Target, a universal stress protein from Aliamphritea (possibly one domain of it): MINRMKKVLYASDMEEGSRPALRAAVAVTGGHPAEISYLHVLASTHKDNMVLQTLLKDDDMRDMYRQSLTDLKQNLEQRIAGFLADESAQSPLPDALEVNSVIVEGTPWKAIVKQAAAMEADVIVMGTRTHSTLGSVILGSTATKVMQNAGRPVLIVPLD

Starting minibinder: DEEYLEAEVIIELDDKKRLIVRFFPDDSDRIVLRIEVNGKIFVLSGEKNEKNLEKFKTVIENLIKLLQ

A model of the two together, with the target as the first chain:
Amino acid sequence: MINRMKKVLYASDMEEGSRPALRAAVAVTGGHPAEISYLHVLASTHKDNMVLQTLLKDDDMRDMYRQSLTDLKQNLEQRIAGFLADESAQSPLPDALEVNSVIVEGTPWKAIVKQAAAMEADVIVMGTRTHSTLGSVILGSTATKVMQNAGRPVLIVPLD
Amino acid sequence: DEEYLEAEVIIELDDKKRLIVRFFPDDSDRIVLRIEVNGKIFVLSGEKNEKNLEKFKTVIENLIKLLQ
Repeated sequence: MINRMKKVLYASDMEEGSRPALRAAVAVTGGHPAEISYLHVLASTHKDNMVLQTLLKDDDMRDMYRQSLTDLKQNLEQRIAGFLADESAQSPLPDALEVNSVIVEGTPWKAIVKQAAAMEADVIVMGTRTHSTLGSVILGSTATKVMQNAGRPVLIVPLD
Repeated sequence: DEEYLEAEVIIELDDKKRLIVRFFPDDSDRIVLRIEVNGKIFVLSGEKNEKNLEKFKTVIENLIKLLQ
């Protein structure tokens, strides 16, 4: 299959109920060997980042920040492991599926586009919680900006 | 300011599932697809080129299998 989805970027908000989007990210690999990057963006502004860098000049504050990132990474890896365990109990997962976690800080849509380019993602997968009784999908500003700027396919998955 | 619907294709898959593909103009170089299955709407977008059209087909096919 010459058009396999080998590299998938899944952008997660780590909120409960986001599994449909991660399931779709697995599905688009078509059962073939693939790498999924599970990206979580710690949303911040440029001003917030400048304040953070000033605080990180203090050794104690820097250690506390590093520990909080380690804890978040472990939490994310546990969520991935739980998802994979639950899905494999329902049906076999692809033999060579890799799901790796990535945590970055910044403006969400910019971080998503940057990460997708860096890994040469074949597709970006994101969820949306927007619901309409009229059957319309209202996309948030992050999804809209990712679609406009990604330079590659973007799949938006309804999360209900 | 509202999206302009360029084309709509409806494919009946079975009693409970319809695939509705709606094309919307966006900077003339992009395709935006709305894919409706059982009242759930997925959005798939990307640049209008041969490589991405192949990817769109792959995504759509695998979504249909997932939603079976």

All structures and changes in binding described here were predictions, not measurements.

## Trial 1: positions 44 and 63

With p.Leu44Tyr and p.Leu63Val in the starting binder, predicted affinity was far lower. Both leucines, one on a strand and one on the helix, had rested against target Leu155. The variant could not be placed reliably on the target, so its contacts offered no explanation.

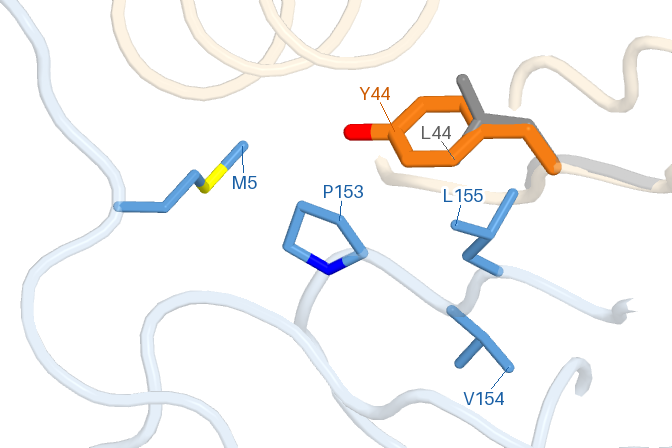
The p.Leu44Tyr substitution near target Pro153, Val154 and Leu155, with the old side chain gray, the new one orange and target residues blue. In every panel, a dashed line is a polar contact in that particular model; a bond that most other predictions lack is treated as absent in the text.

## Trial 2: positions 30 and 42

Pairing p.Arg30His with p.Phe42Met reduced predicted binding. Binder Arg30 had hydrogen-bonded to the backbone of target Met147, which the shorter histidine only grazed. Methionine kept the phenylalanine's contacts with target Leu155, Val157 and Pro158, though a flexible chain may fit there less snugly than a ring.

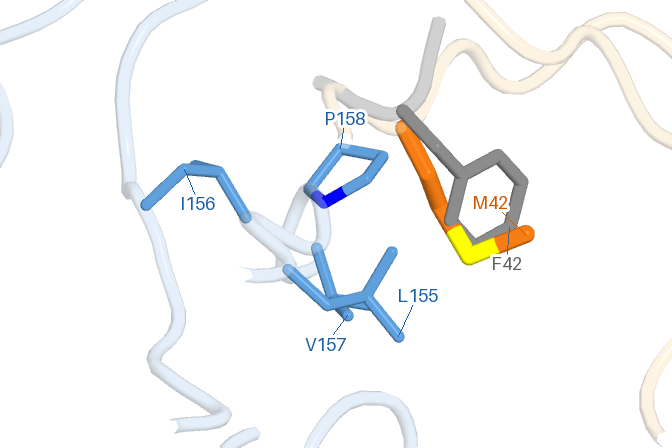
The p.Phe42Met substitution beside target Leu155, Val157 and Pro158.

## Trial 3: positions 40 and 66

Predicted binding was essentially unchanged by p.Lys40Arg and p.Leu66Ser, and neither was kept. Arginine still met target Pro158 but lacked the lysine's salt bridge to target Asp160. Serine gave up most of the leucine's contact with target Arg23, Ala24 and Ala27. These interactions appeared dispensable.

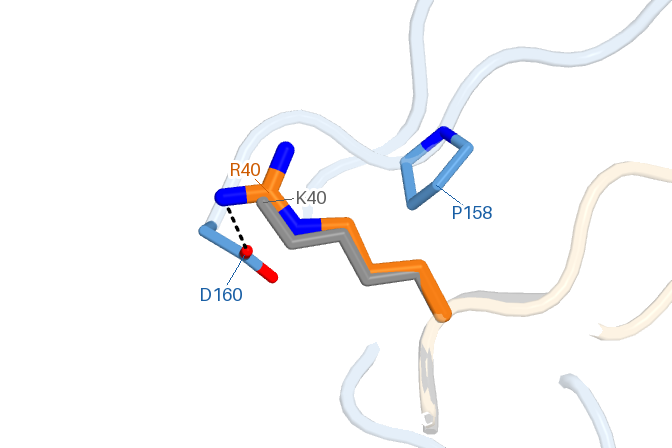
The p.Lys40Arg substitution with target Pro158 and Asp160.

## Trial 4: positions 42 and 63

The substitutions p.Phe42Met and p.Leu63Phe gave lower predicted affinity. This time binder Met42 missed target Pro158, while the bulkier Phe63 touched target Ala27 instead of Leu155. New hydrogen bonds from binder Lys65 to target Gly30 and His32 evidently did not compensate.

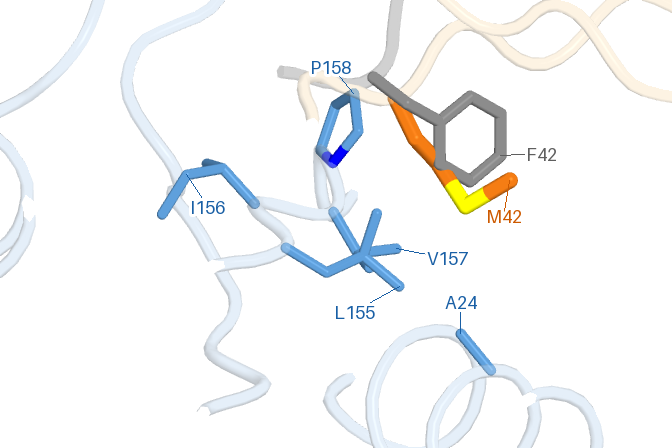
The p.Phe42Met substitution near target Ala24 and Leu155 through Pro158.

## Trial 5: positions 46 and 63

For p.Gly46Glu with p.Leu63Met, predicted binding was sharply reduced. Binder Gly46 had brushed target Arg152 and Pro153, where a glutamate might lack room, and binder Leu63 had met target Leu155. No dependable bound arrangement emerged, leaving the cause uncertain.

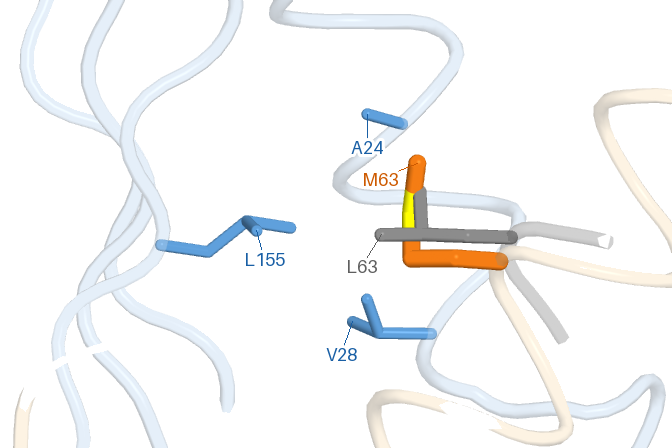
The p.Leu63Met substitution near target Ala24, Val28 and Leu155.

## Trial 6: positions 32 and 63

Combining p.Val32Glu and p.Leu63Met left predicted affinity much lower. Methionine kept target Leu155 and also reached Ala24 and Val28. Glutamate lost the valine's faint contact with target Met147, and binder Phe42 came away from target Leu155. A charge on this binder strand may have been costly, but the methionine could also have disturbed the fit.

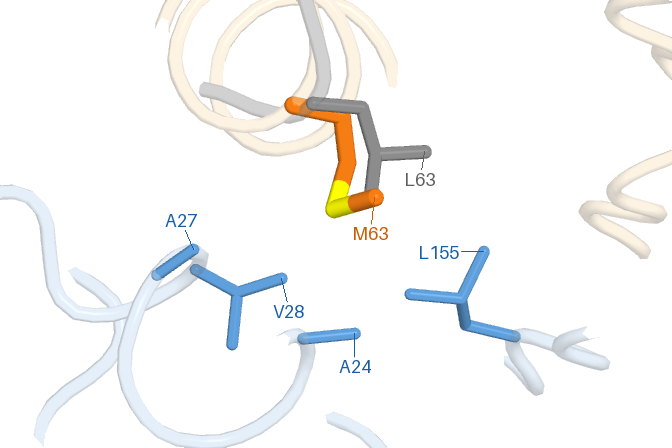
The p.Leu63Met substitution among target Ala24, Ala27, Val28 and Leu155.

## Trial 7: positions 42 and 59

A large reduction in predicted binding followed p.Phe42Leu and p.Val59Leu. Binder Leu42 retained target Leu155 but no longer reached Val157 or Pro158. On the helix, binder Leu59 kept target Val28 and traded Leu155 for Met5, Val123 and Pro153. Those added contacts may have reflected crowding more than a closer fit.

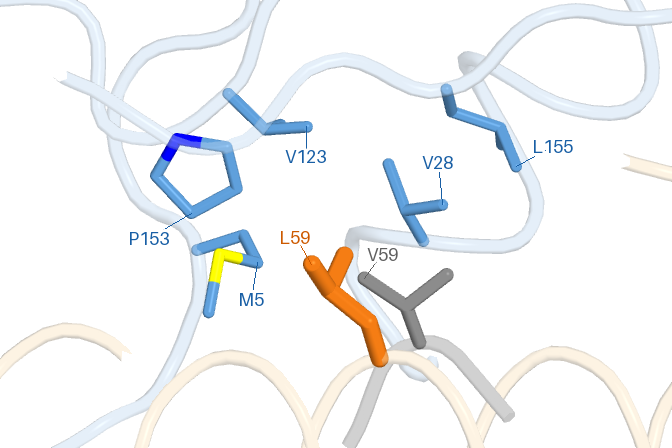
The p.Val59Leu substitution among target Met5, Val28, Val123, Pro153 and Leu155.

## Trial 8: positions 43 and 62

With p.Val43Ile and p.Asn62Gly, predicted affinity was higher, and this variant replaced the starting binder as the current lead. Isoleucine preserved the backbone hydrogen bond to target Ile156 and the contacts with target Met147 and Ile156, perhaps filling that nonpolar site more fully. Glycine only skimmed target Ala27, giving up the asparagine's hydrogen bond to the target Val28 backbone. The contacts did not reveal which substitution helped.

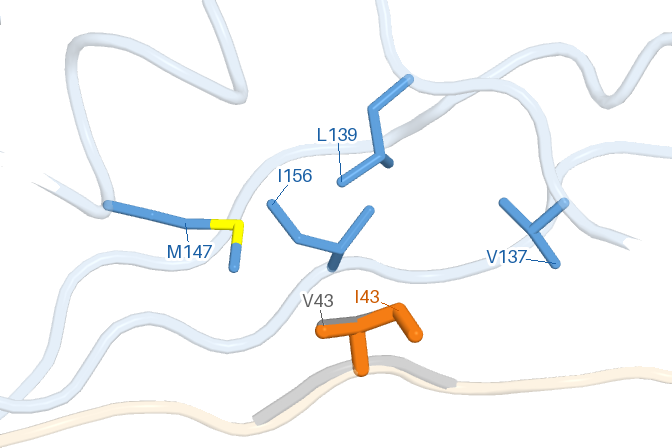
The p.Val43Ile substitution beside target Val137, Leu139, Met147 and Ile156.

## Trial 9: positions 42 and 44

Introducing p.Phe42Leu and p.Leu44Gln into the current lead greatly reduced predicted binding. Binder Phe42 had covered target Val157 and Pro158, and binder Leu44 had covered target Leu155. The variant had no trustworthy placement, but losing the ring and adding a polar amide plausibly suited this hydrophobic stretch poorly.

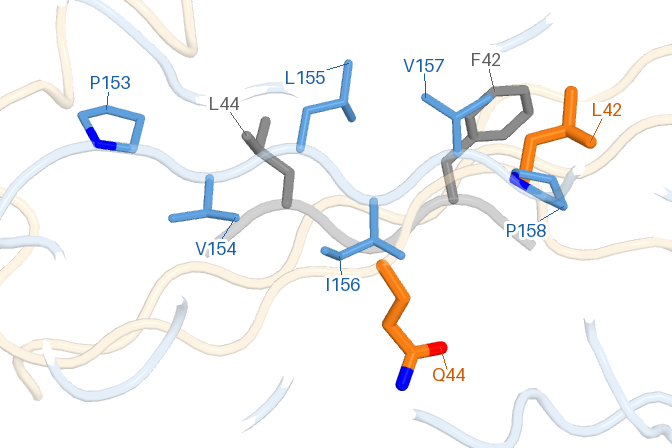
The p.Phe42Leu and p.Leu44Gln substitutions, overlaid on the earlier design's pose, along target Pro153 through Pro158.

## Trial 10: positions 42 and 45

Predicted binding improved with p.Phe42Tyr and p.Ser45Val, and both were carried into the current lead. Tyrosine kept an aromatic ring against target Val157 and Pro158. Valine, which suits β-strands, retained the serine's backbone hydrogen bond to target Val154 and added nonpolar contact with target Met147. Binder Ile43 left that methionine and lay against target Val137, Leu139 and Ile156. Either substitution could have supplied the gain.

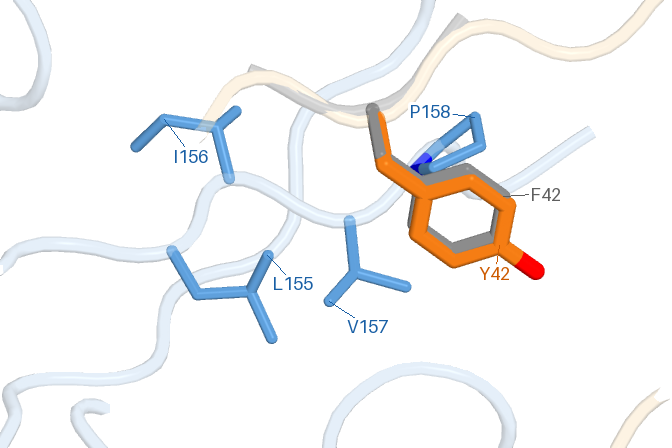
The p.Phe42Tyr substitution beside target Leu155 through Pro158.

## Trial 11: positions 60 and 68

Together, p.Ile60Val and p.Gln68Asn made no appreciable difference to predicted affinity and were not retained. Neither the helix position nor the binder's last residue made lasting contact with the target before or after, consistent with tolerance of these modest shortenings.

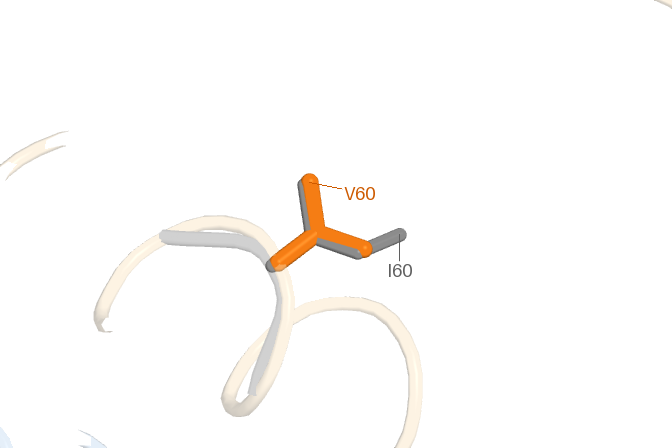
The p.Ile60Val substitution, with no target residue close enough to draw.

## Trial 12: positions 34 and 62

Predicted affinity was far lower with p.Arg34His and p.Gly62Ile. Binder position 34 had no persistent target contact in either form. Isoleucine pressed against target Ala27 and Val28, while binder Leu66 lost target Arg23 and Ala27. The branched side chain may have propped the helices apart, although an indirect effect of the histidine remained possible.

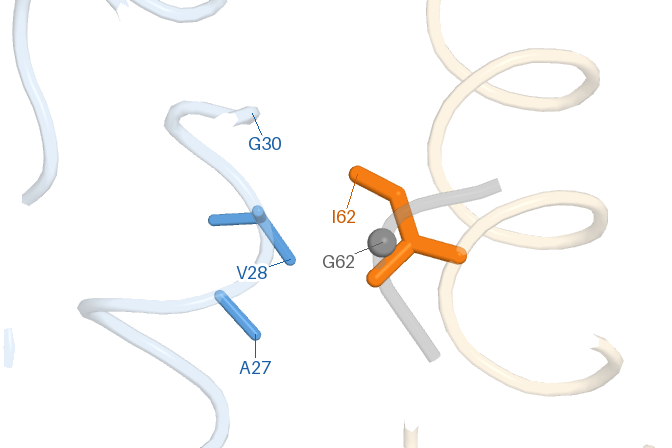
The p.Gly62Ile substitution facing target Ala27, Val28 and Gly30.

## Trial 13: positions 42 and 43

The pair p.Tyr42Met and p.Ile43Glu strongly reduced predicted binding. Methionine still touched target Val157 and Pro158. Glutamate kept the backbone hydrogen bond to target Ile156 and contact with Val137 but lost Leu139. Placing a carboxylate among hydrophobic side chains was probably costly, and removing the ring may have added to that.

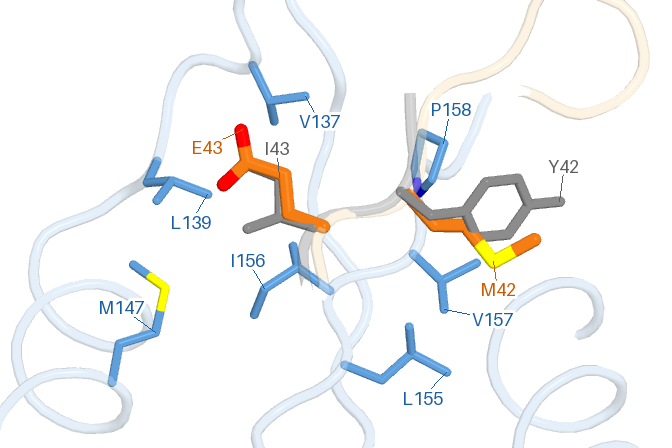
The p.Ile43Glu and p.Tyr42Met substitutions near target Val137, Leu139, Met147 and Leu155 through Pro158.

## Trial 14: positions 43 and 44

After p.Ile43Val and p.Leu44Ala, predicted affinity was much lower. Valine maintained the backbone pairing but fell short of target Leu139, and alanine made only glancing contact with target Leu155. Binder Phe56 also lost target Pro153. Both new side chains were nonpolar, suggesting that size mattered here as well.

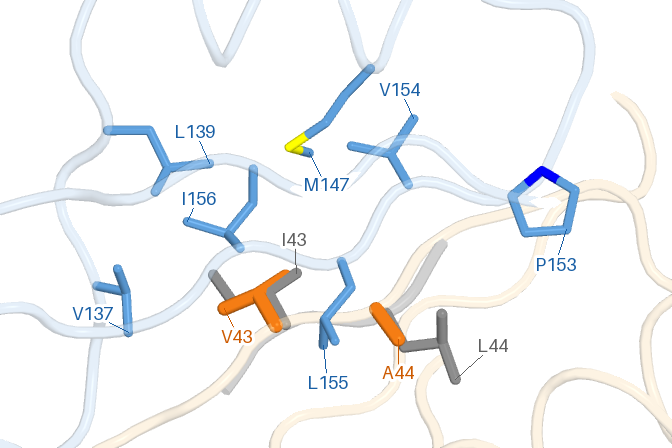
The p.Ile43Val and p.Leu44Ala substitutions near target Val137, Leu139, Met147 and Pro153 through Ile156.

## Trial 15: positions 40 and 58

With p.Lys40Leu and p.Thr58Val, predicted binding was about the same, so the current lead stood. Leucine met target Pro158 as lysine had, suggesting that the charge was unnecessary. Valine, similar in shape to threonine, kept target Met5 and also touched target Asn3.

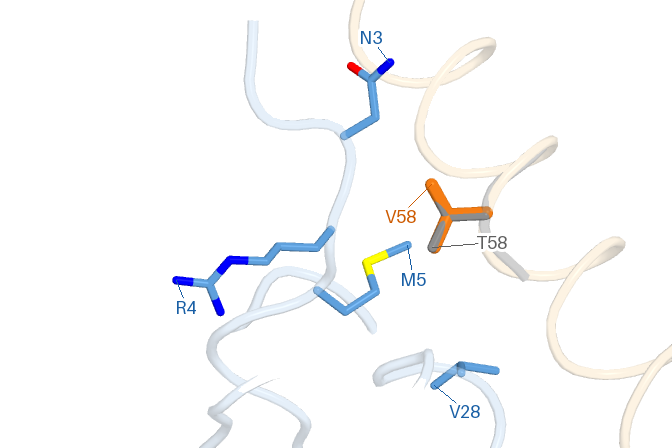
The p.Thr58Val substitution near target Asn3, Arg4, Met5 and Val28.

## Trial 16: positions 30 and 43

Making p.Arg30Phe and p.Ile43Glu reduced predicted binding substantially. Phenylalanine could not reproduce the arginine's hydrogen bond to the target Met147 backbone. Glutamate stayed paired with target Ile156 but lost Val137 and Leu139, again suggesting that backbone pairing could not make up for a charge in this nonpolar site.

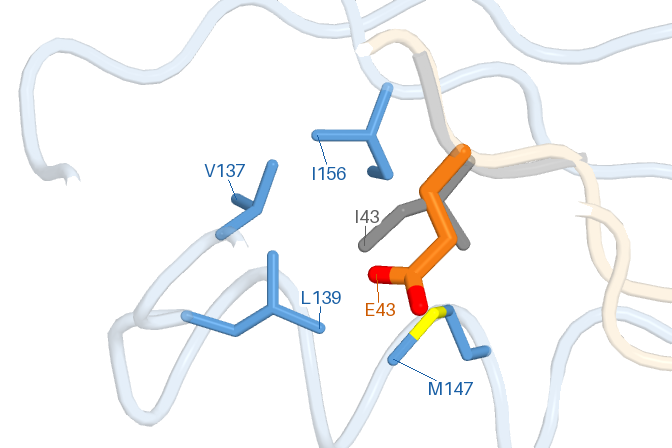
The p.Ile43Glu substitution beside target Val137, Leu139, Met147 and Ile156.

## The final design

The best design came from trial 10 and carried p.Phe42Tyr, p.Val43Ile, p.Ser45Val and p.Asn62Gly. Its predicted affinity was far higher than the starting binder's, and its interface was modelled with confidence.

Final sequence: DEEYLEAEVIIELDDKKRLIVRFFPDDSDRIVLRIEVNGKIYILVGEKNEKNLEKFKTVIEGLIKLLQ

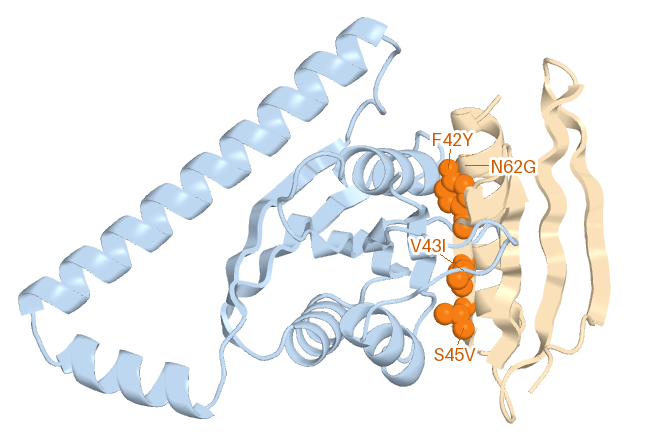
The final complex, with the target pale blue, the binder pale orange and side chains that differ from the start as orange spheres.

## What the predictions favored

The predictions favored a binder strand whose positions 43 and 45 hydrogen-bonded to the backbone of target Ile156 and Val154, with well-fitted, largely nonpolar side chains along it. That meant an aromatic ring at 42 over target Val157 and Pro158, isoleucine at 43 against target Val137, Leu139 and Ile156, leucine at 44 on target Leu155, and valine at 45 on target Met147.

Around that strand, the favored design kept Arg30 bonded to the target backbone, Val59 against target Val28 and Leu155, Leu63 unchanged, and glycine at 62 facing the target helix. Binder Phe56 on target Pro153 and the salt bridge from binder Lys55 to target Asp122 persisted but went untested. Positions 40, 58, 60, 66 and 68 tolerated the substitutions tried.

The predictions argued against glutamate at 32, 43 or 46, losing the ring at 42, replacing Arg30, Leu44 or Leu63, and bulkier aliphatic side chains at 59 or 62. Because every substitution was tested with a partner, each preference remained an inference.